The target was the ferredoxin subunit of a bifunctional 3-phenylpropionate/cinnamic acid dioxygenase from Chloroflexota.

Target sequence: MYQKIGHLNDFKNNQIVTYFYDDREILTVKIQDEIFAVDNICSHAEEQLCEGAVIENEIECPRHGARFNLKTGEATEGPALLPIDTFNIKMSDNGDILIES

Starting nanobody, numbered sequentially along its chain: QVQLQESGGGLVQAGGSLRLSCAASGTGIRVFRMGWYRQAPGKERELVASIFISGRTRYADSVKGRFTISRDNAKNTVYLQMNSLKPEDTAVYYCAVSASIGSPFGPLQYYWGQGTQVTVSS

Modelled complex:
Amino acid sequence: MYQKIGHLNDFKNNQIVTYFYDDREILTVKIQDEIFAVDNICSHAEEQLCEGAVIENEIECPRHGARFNLKTGEATEGPALLPIDTFNIKMSDNGDILIES
Amino acid sequence: QVQLQESGGGLVQAGGSLRLSCAASGTGIRVFRMGWYRQAPGKERELVASIFISGRTRYADSVKGRFTISRDNAKNTVYLQMNSLKPEDTAVYYCAVSASIGSPFGPLQYYWGQGTQVTVSS
């Protein structure tokens, strides 16, 4: 159901943290008290989103400035047209970060 | 610390072949994705090919059918067999690796090689 992939301490000095799960690279972004999870591979140019920038509730691909909404995965600014996958994340009482399988 | 050792580049005539290698080493390293990106002068870096620990692969459209990526998980080594080379393939090729160190849980880190020049002459 849910599996541990990390801990809140991983965000101590980083807003963006990437994990491996189920043969995928999962980009996680902490915004205030929420953590969002999307596929780390940009649908436009197959670049690594973890090298990009968080702008409000979006992640910007480092190549060509494509942007994706972190909650929905939808492409919000070109040149990307296709969305990226999102993942359900929750935090346990002891700070574990869990991903729904 | 993770170290990447790249080899296999050079000068080759169009229609020729080259094989690139990249070995990742480090105490407690677990390597997940390995691959190659390239950058030609005046152009943006682009994915060439990547391969996940499962063996699943991805290729840029411009190299499909000509390049083959493979890996040896026991050696943490990735190979790129480049056939039917064209002058347009001339670039610096960078090995790229995602890995974790010391724990089966925890953040991935990304490592890049110093780059290997491939030059294809007509």
């Amino acid at each position: 159901m849910y599996q541990k992939i990390g801990h809140l301490n991983d965000f101590k000095n980083n807003q963006i943290v990437t994990y491996f799960y189920d043969d995928r690279e999962i980009l996680t972004v902490k915004i205030q008290d929420e953590i969002f999870a999307v596929d780390n591979i940009c649908s436009h140019a197959e670049e690594q989103l973890c090298e990009g920038a968080v702008i409000e509730n979006e992640i910007e691909c480092p190549r060509h400035g494509a942007r994706f909404n972190l909650k929905t995965g939808e492409a919000t600014e070109g040149p990307a047209l296709l969305p990226i996958d999102t993942f359900n994340i929750k935090m346990s009482d002891n700070g574990d970060i869990l991903i729904e399988s | 610390q993770v170290q990447l050792q790249e080899s296999g580049g050079g000068l080759v005539q169009a229609g020729g072949s080259l094989r690139l290698s990249c070995a990742a080493s480090g105490t407690g390293i677990r390597v997940f994705r390995m691959g190659w990106y390239r950058q030609a002068p005046g152009k943006e870096r682009e994915l060439v090919a990547s391969i996940f620990i499962s063996g699943r692969t991805r290729y840029a459209d411009s190299v499909k059918g000509r390049f083959t990526i493979s890996r040896d998980n026991a050696k943490n080594t990735v190979y790129l067999q480049m056939n039917s080379l064209k002058p347009e393939d001339t670039a610096v090729y960078y090995c790229a690796v995602s890995a974790s160190i010391g724990s089966p849980f925890g953040p991935l880190q990304y490592y890049w090689g110093q780059g290997t020049q491939v030059t294809v002459s007509s």

Every structure here, and every gain, loss or tie, is a computed estimate rather than a measurement.

## Round 1: Position 106

We begin with glycine 106 to tyrosine, in the binder's CDR3, which left the modelled interface about level. Glycine had grazed the target's Ile5, Asp10, Thr18 and Tyr19, while the ring brushed only Tyr19, apparently adding little. The starting design stayed the parent, the running best on which each round was built.

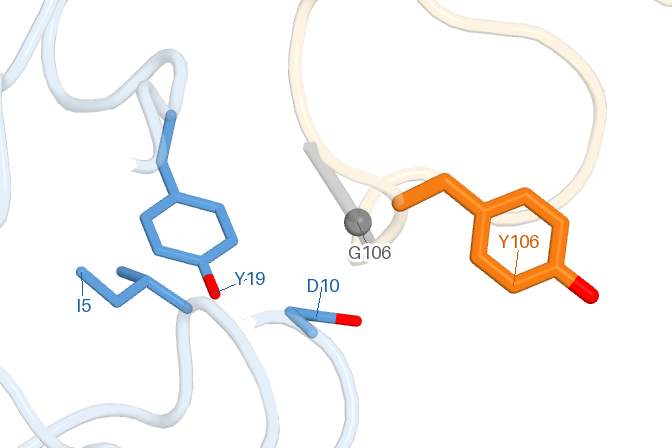
Glycine 106 to tyrosine near Ile5, Asp10 and Tyr19, with the old residue gray, the new one orange and target residues blue. These views use one predicted model apiece and draw its polar contacts as dashes; the text follows the consensus of the predictions, so the two can differ.

## Round 2: Position 110

Tyrosine 110 to arginine, also in CDR3, was roughly equal by the score and was not kept. Tyrosine had lain against the target's Thr18, Glu25, Gln48 and Cys50, hydrogen bonding to Glu25 and Asn40. Arginine instead made a hydrogen bond to Gln48 and a salt bridge to Glu51, perhaps an even trade.

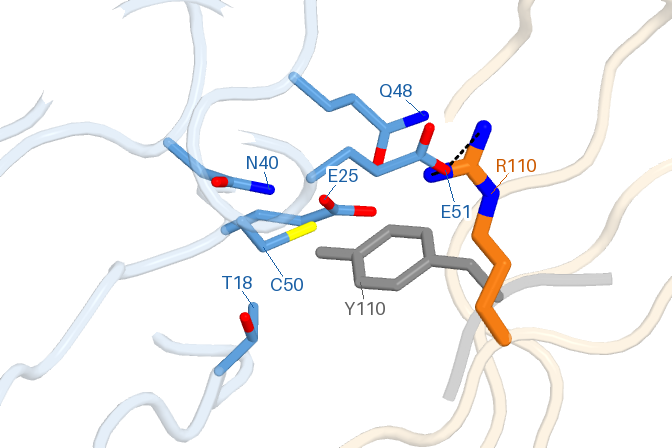
Tyrosine 110 to arginine, with target Glu25, Gln48 and Glu51.

## Round 3: Positions 107 and 110

Pairing proline 107 to arginine with tyrosine 110 to arginine was predicted to weaken binding greatly. No reliable pose emerged. Since Arg110 alone had been tolerated, suspicion fell on losing the CDR3 proline, which had nestled against the target's Asp10, Val17 and Tyr19.

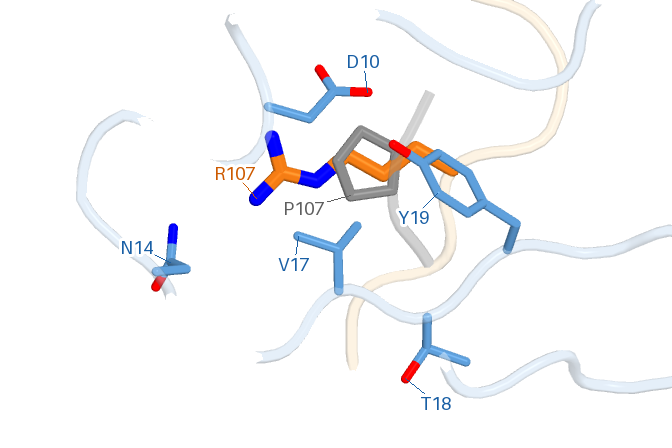
Proline 107 to arginine, with target Asp10, Val17 and Tyr19.

## Round 4: Positions 54, 56 and 110

With serine 54 to arginine, arginine 56 to glutamate and tyrosine 110 to leucine, the modelled interface deteriorated sharply, and its placement became uncertain. Both original CDR2 residues had bonded to the target's Asp23. Glutamate might repel that acid, but no mutation was tested alone.

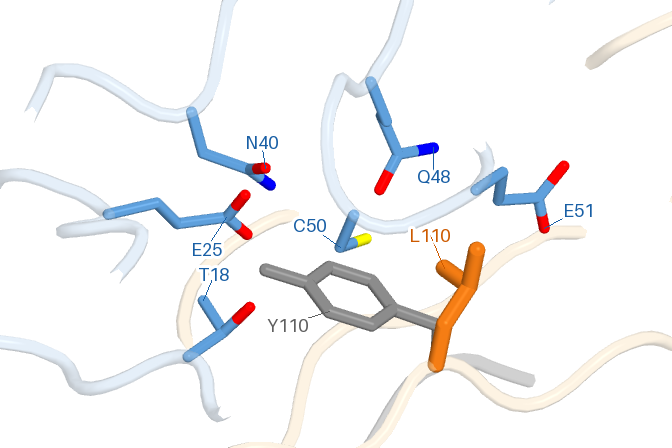
Tyrosine 110 to leucine, with target Thr18, Glu25 and Gln48.

## Round 5: Position 108

Leucine 108 to histidine, in CDR3, was far inferior by the score. Leucine had paired backbones with the target's Thr18 and rested on Thr18, Tyr19, Phe20 and Glu25. The variant had no dependable pose, suggesting that a polar ring suited this largely hydrophobic strand surface poorly.

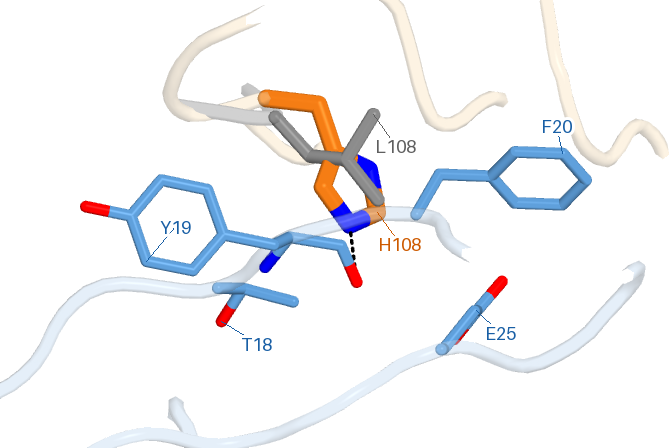
Leucine 108 to histidine, with target Thr18, Tyr19, Phe20 and Glu25.

## Round 6: Positions 54 and 108

Next came serine 54 to glycine with leucine 108 to phenylalanine, and the modelled interface improved. Phe108 kept leucine's contacts and added another hydrogen bond to the target's Thr18, while Gly54 held the target's Asp23 through its backbone. Elsewhere, the binder's Tyr37 gained hydrogen bonds and two salt bridges disappeared. The credit could not be divided, and both mutations entered the new parent.

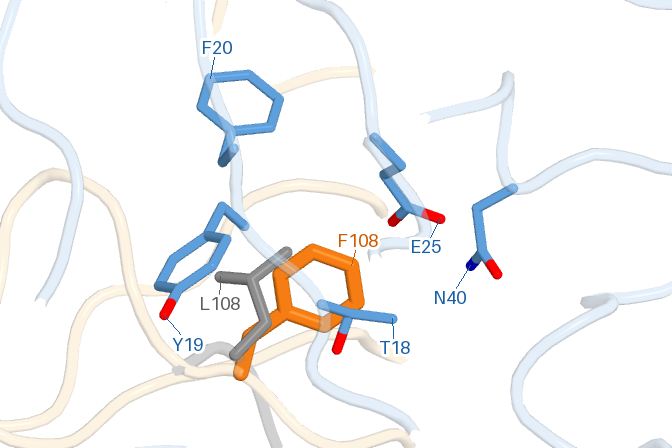
Leucine 108 to phenylalanine, with target Thr18, Tyr19, Phe20 and Glu25.

## Round 7: Position 105

Phenylalanine 105 to leucine, in CDR3, was predicted to weaken binding. In this parent, phenylalanine had touched the target's Gln3, Ile5 and Tyr21 and paired backbones with Phe20. Leucine only skimmed Lys4, Ile5 and Gly6, so the loop had probably lost a foothold without finding another.

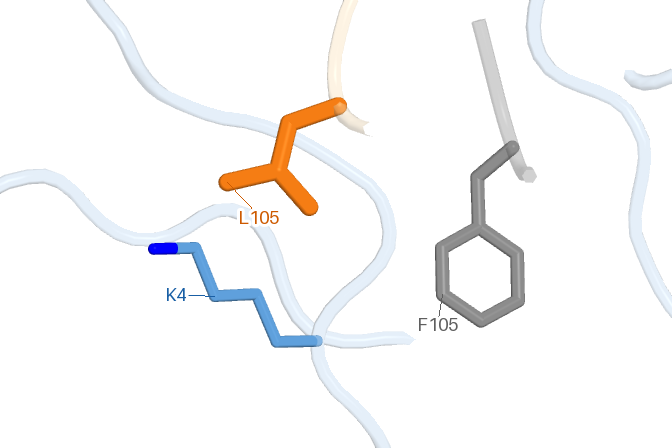
Phenylalanine 105 to leucine near target Lys4, with the old binder laid onto the new pose.

## Round 8: Position 108

The modelled interface deteriorated badly with phenylalanine 108 to tryptophan. No trustworthy pose remained. The double ring may have been too bulky to sit on the target's Thr18, Tyr19 and Phe20 while preserving the backbone pairing.

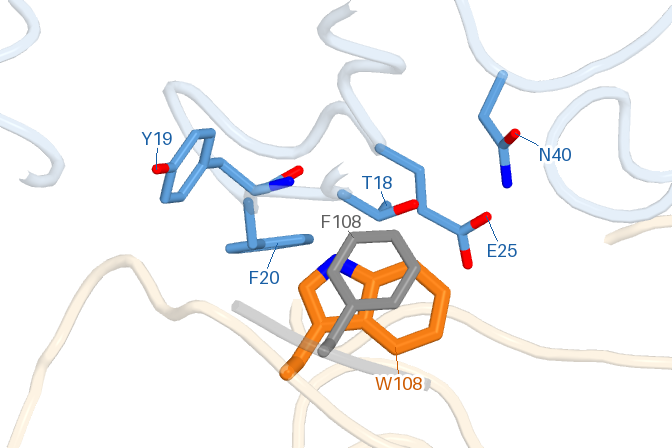
Phenylalanine 108 to tryptophan, with target Thr18, Tyr19 and Phe20.

## Round 9: Positions 58 and 106

Arginine 58 to leucine, in CDR2, plus glycine 106 to histidine proved inferior by the score. A salt bridge to the target's Glu46 dwindled to a glancing touch, and His106 found no lasting partner. The binder's Phe105 also lost its backbone pairing, so either site could have been responsible.

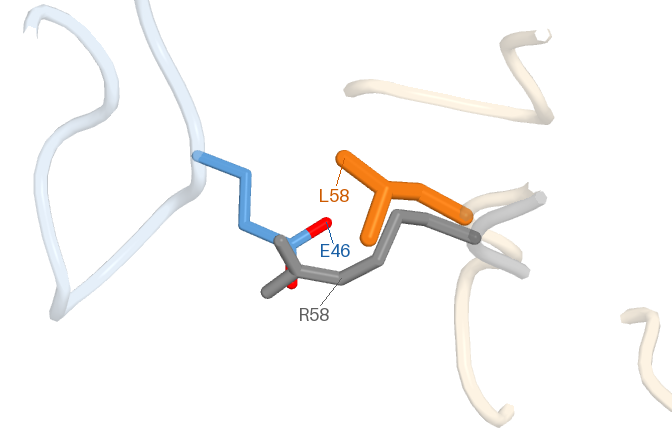
Arginine 58 to leucine, with target Glu46.

## Round 10: Positions 33 and 98

Together, arginine 33 to lysine in CDR1 and serine 98 to alanine in CDR3 were predicted to weaken binding substantially. Both original residues had met the target's Glu25. Lysine formed a salt bridge where arginine had packed, but alanine could not replace serine's hydrogen bond. The charge pair apparently did not compensate.

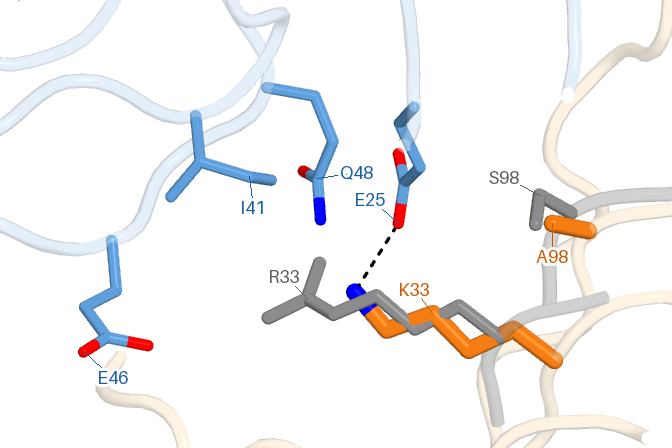
Arginine 33 to lysine and serine 98 to alanine, with target Glu25 and Gln48.

## Round 11: Positions 30, 53 and 105

The combination of arginine 30 to tyrosine, isoleucine 53 to leucine and phenylalanine 105 to isoleucine was superior by the score and became the parent. Position 30, in CDR1, made no stable contact either way, and position 53, in CDR2, stayed on the target's Phe20. Ile105 retained only the packing on target Ile5, and the binder's Arg56 lost its salt bridge. These contacts did not explain the gain.

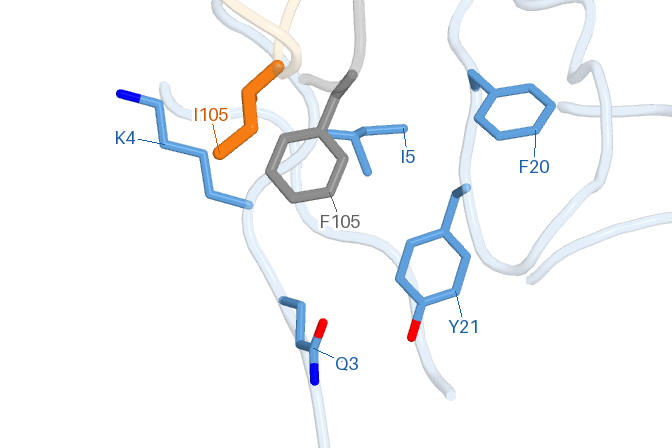
Phenylalanine 105 to isoleucine, with target Gln3, Ile5, Phe20 and Tyr21.

## Round 12: Positions 33, 105 and 108

Under arginine 33 to lysine, isoleucine 105 to tyrosine and phenylalanine 108 to isoleucine, the modelled interface deteriorated markedly. Lys33 again formed a salt bridge with the target's Glu25, but no longer touched Ile41. Tyr105 let go of target Ile5, and Ile108 lost target Phe20. Reduced hydrophobic packing was a plausible shared cause.

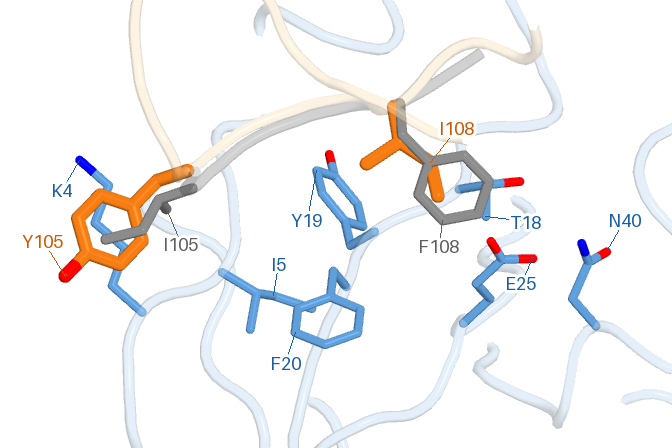
Phenylalanine 108 to isoleucine and isoleucine 105 to tyrosine, with target Ile5, Thr18 and Phe20.

## Round 13: Positions 54 and 110

Glycine 54 to arginine with tyrosine 110 to serine was far inferior by the score, and yielded no credible pose. Arginine may have crowded the target's Asp23 loop, while serine was probably too short to cover its Glu25 and Gln48 as tyrosine had.

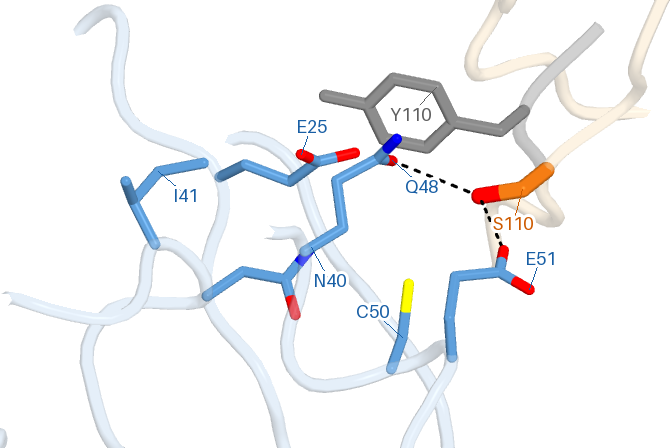
Tyrosine 110 to serine, with target Glu25, Gln48 and Cys50.

## Round 14: Position 107

A large predicted weakening of binding followed proline 107 to histidine. Histidine touched the same target residues, Asp10, Val17 and Tyr19, so contacts alone gave no explanation. Proline's rigid ring may have helped hold CDR3 in shape.

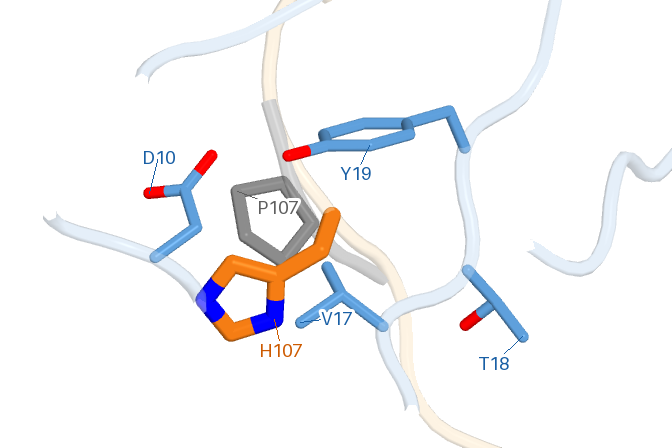
Proline 107 to histidine, with target Asp10, Val17 and Tyr19.

## Round 15: Position 32

Phenylalanine 32 to leucine, in CDR1, made the modelled interface deteriorate severely. Both side chains rested on the target's Phe20, so the partner was unchanged. Perhaps an aromatic face fitted that ring better than a branched chain could.

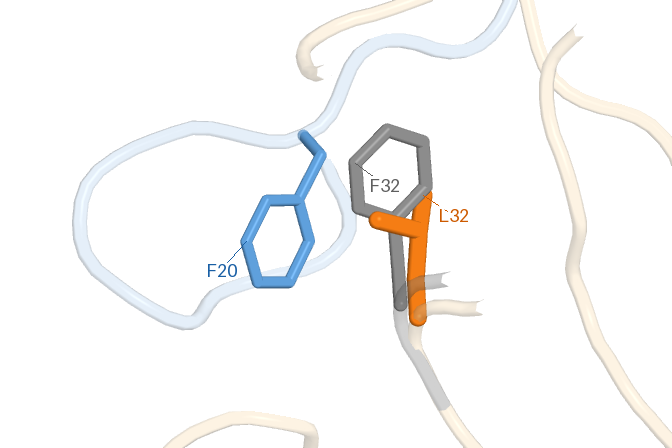
Phenylalanine 32 to leucine, with target Phe20.

## Round 16: Positions 32 and 56

Phenylalanine 32 to tyrosine alongside arginine 56 to histidine came out inferior by the score. Tyr32 still met the target's Phe20. His56 hydrogen bonded to target Asp23, whose backbone arginine had held, and removed a close approach of like charges at target Arg24. Nothing in these contacts clearly accounted for the decline.

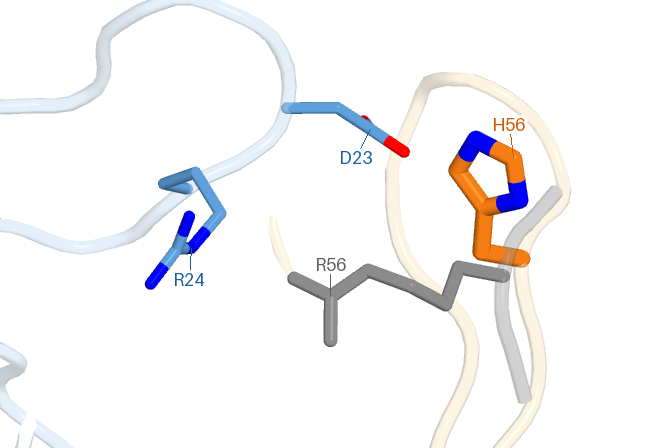
Arginine 56 to histidine, with target Asp23 and Arg24.

## Round 17: Position 58

Arginine 58 to tyrosine was predicted to strengthen binding, and it was carried forward. The salt bridge to the target's Glu46 gave way to packing on Ala45 and Glu46. The binder's Leu47 gained a backbone hydrogen bond to target Glu47, and its Phe52 reached target Ile41, though two other hydrogen bonds were lost. A broad ring seemingly covered this loop better than leucine had in round 9.

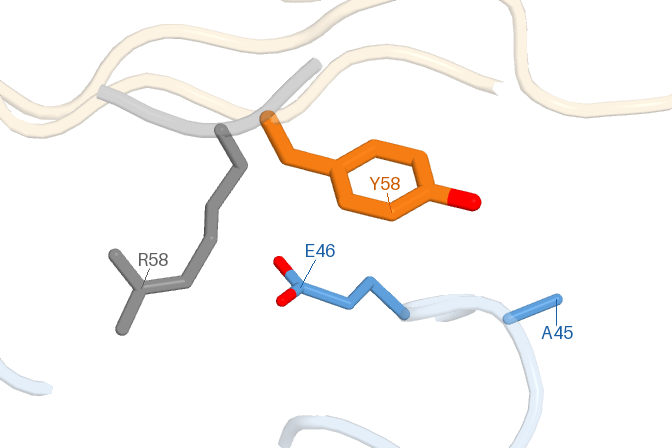
Arginine 58 to tyrosine, with target Ala45 and Glu46.

## Round 18: Positions 32 and 52

After phenylalanine 32 to alanine and phenylalanine 52 to proline, the modelled interface deteriorated steeply, leaving no convincing pose. Both rings had leaned on the target's Phe20, and Phe52, in CDR2, also covered target Asp23, Glu25 and Ile41. Removing both probably hollowed out this patch.

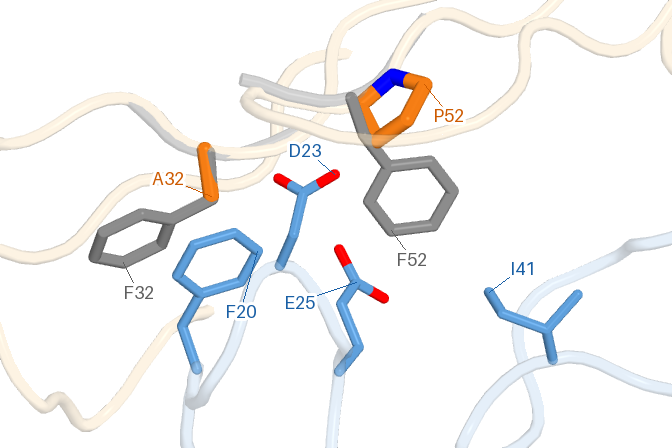
Phenylalanine 52 to proline and phenylalanine 32 to alanine, laid onto the earlier pose, with target Phe20, Asp23, Glu25 and Ile41.

## Round 19: Positions 32, 52 and 106

Phenylalanine 32 to threonine, phenylalanine 52 to methionine and glycine 106 to glutamate were together predicted to weaken binding considerably. Thr32 stayed on the target's Phe20, but Met52 lost target Glu25 and Ile41. Glu106 gave up glycine's backbone pairing with target Ile5 and brought negative charge near target Asp10. Any of these could have contributed.

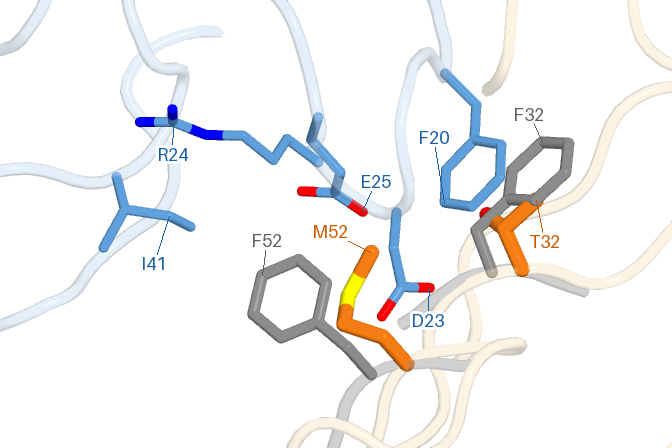
Phenylalanine 52 to methionine and phenylalanine 32 to threonine, with target Phe20, Glu25 and Ile41.

## What the predictions favor

The best design came from round 17. It carried Tyr30, Leu53, Gly54, Tyr58, Ile105 and Phe108, had a confidently modelled interface, and was far superior to the start by the score.

Final sequence: QVQLQESGGGLVQAGGSLRLSCAASGTGIYVFRMGWYRQAPGKERELVASIFLGGRTYYADSVKGRFTISRDNAKNTVYLQMNSLKPEDTAVYYCAVSASIGSPIGPFQYYWGQGTQVTVSS

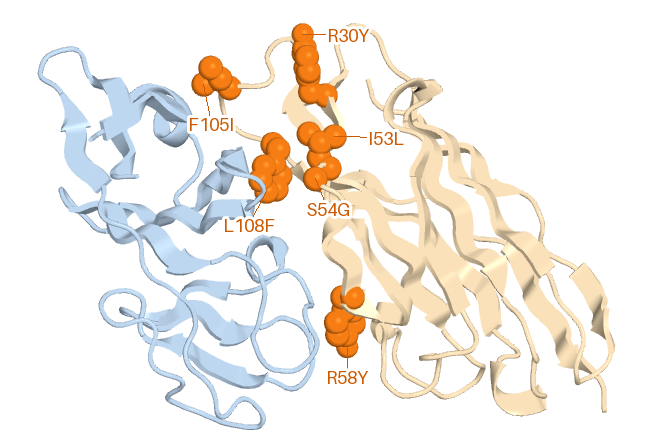
The final complex, with the target pale blue, the binder pale orange and side chains differing from the start as orange spheres.

So what does this target want? The predictions favor a hydrophobic cluster around its Phe20, supplied by the binder's Phe32, Phe52, Leu53 and Phe108. They favor CDR3 backbone pairing with the target's Thr18 and Ile5, with Pro107 in between and Ile105 packed alongside.

At the target's Glu25, they favor hydrogen bonds from the binder's Ser98 and Tyr110, although arginine was tolerated at 110, with the binder's Arg33 nearby. A small residue at binder position 54 suits the target's Asp23, and tyrosine at 58 suits its Ala45 and Glu46.

The predictions argue against histidine or tryptophan at binder position 108, replacing Pro107 or shrinking Phe32. Acids placed near the target's aspartates were also disfavored, though tested only in combination. And despite the target's many acidic residues, a new salt bridge was no guarantee of stronger predicted binding.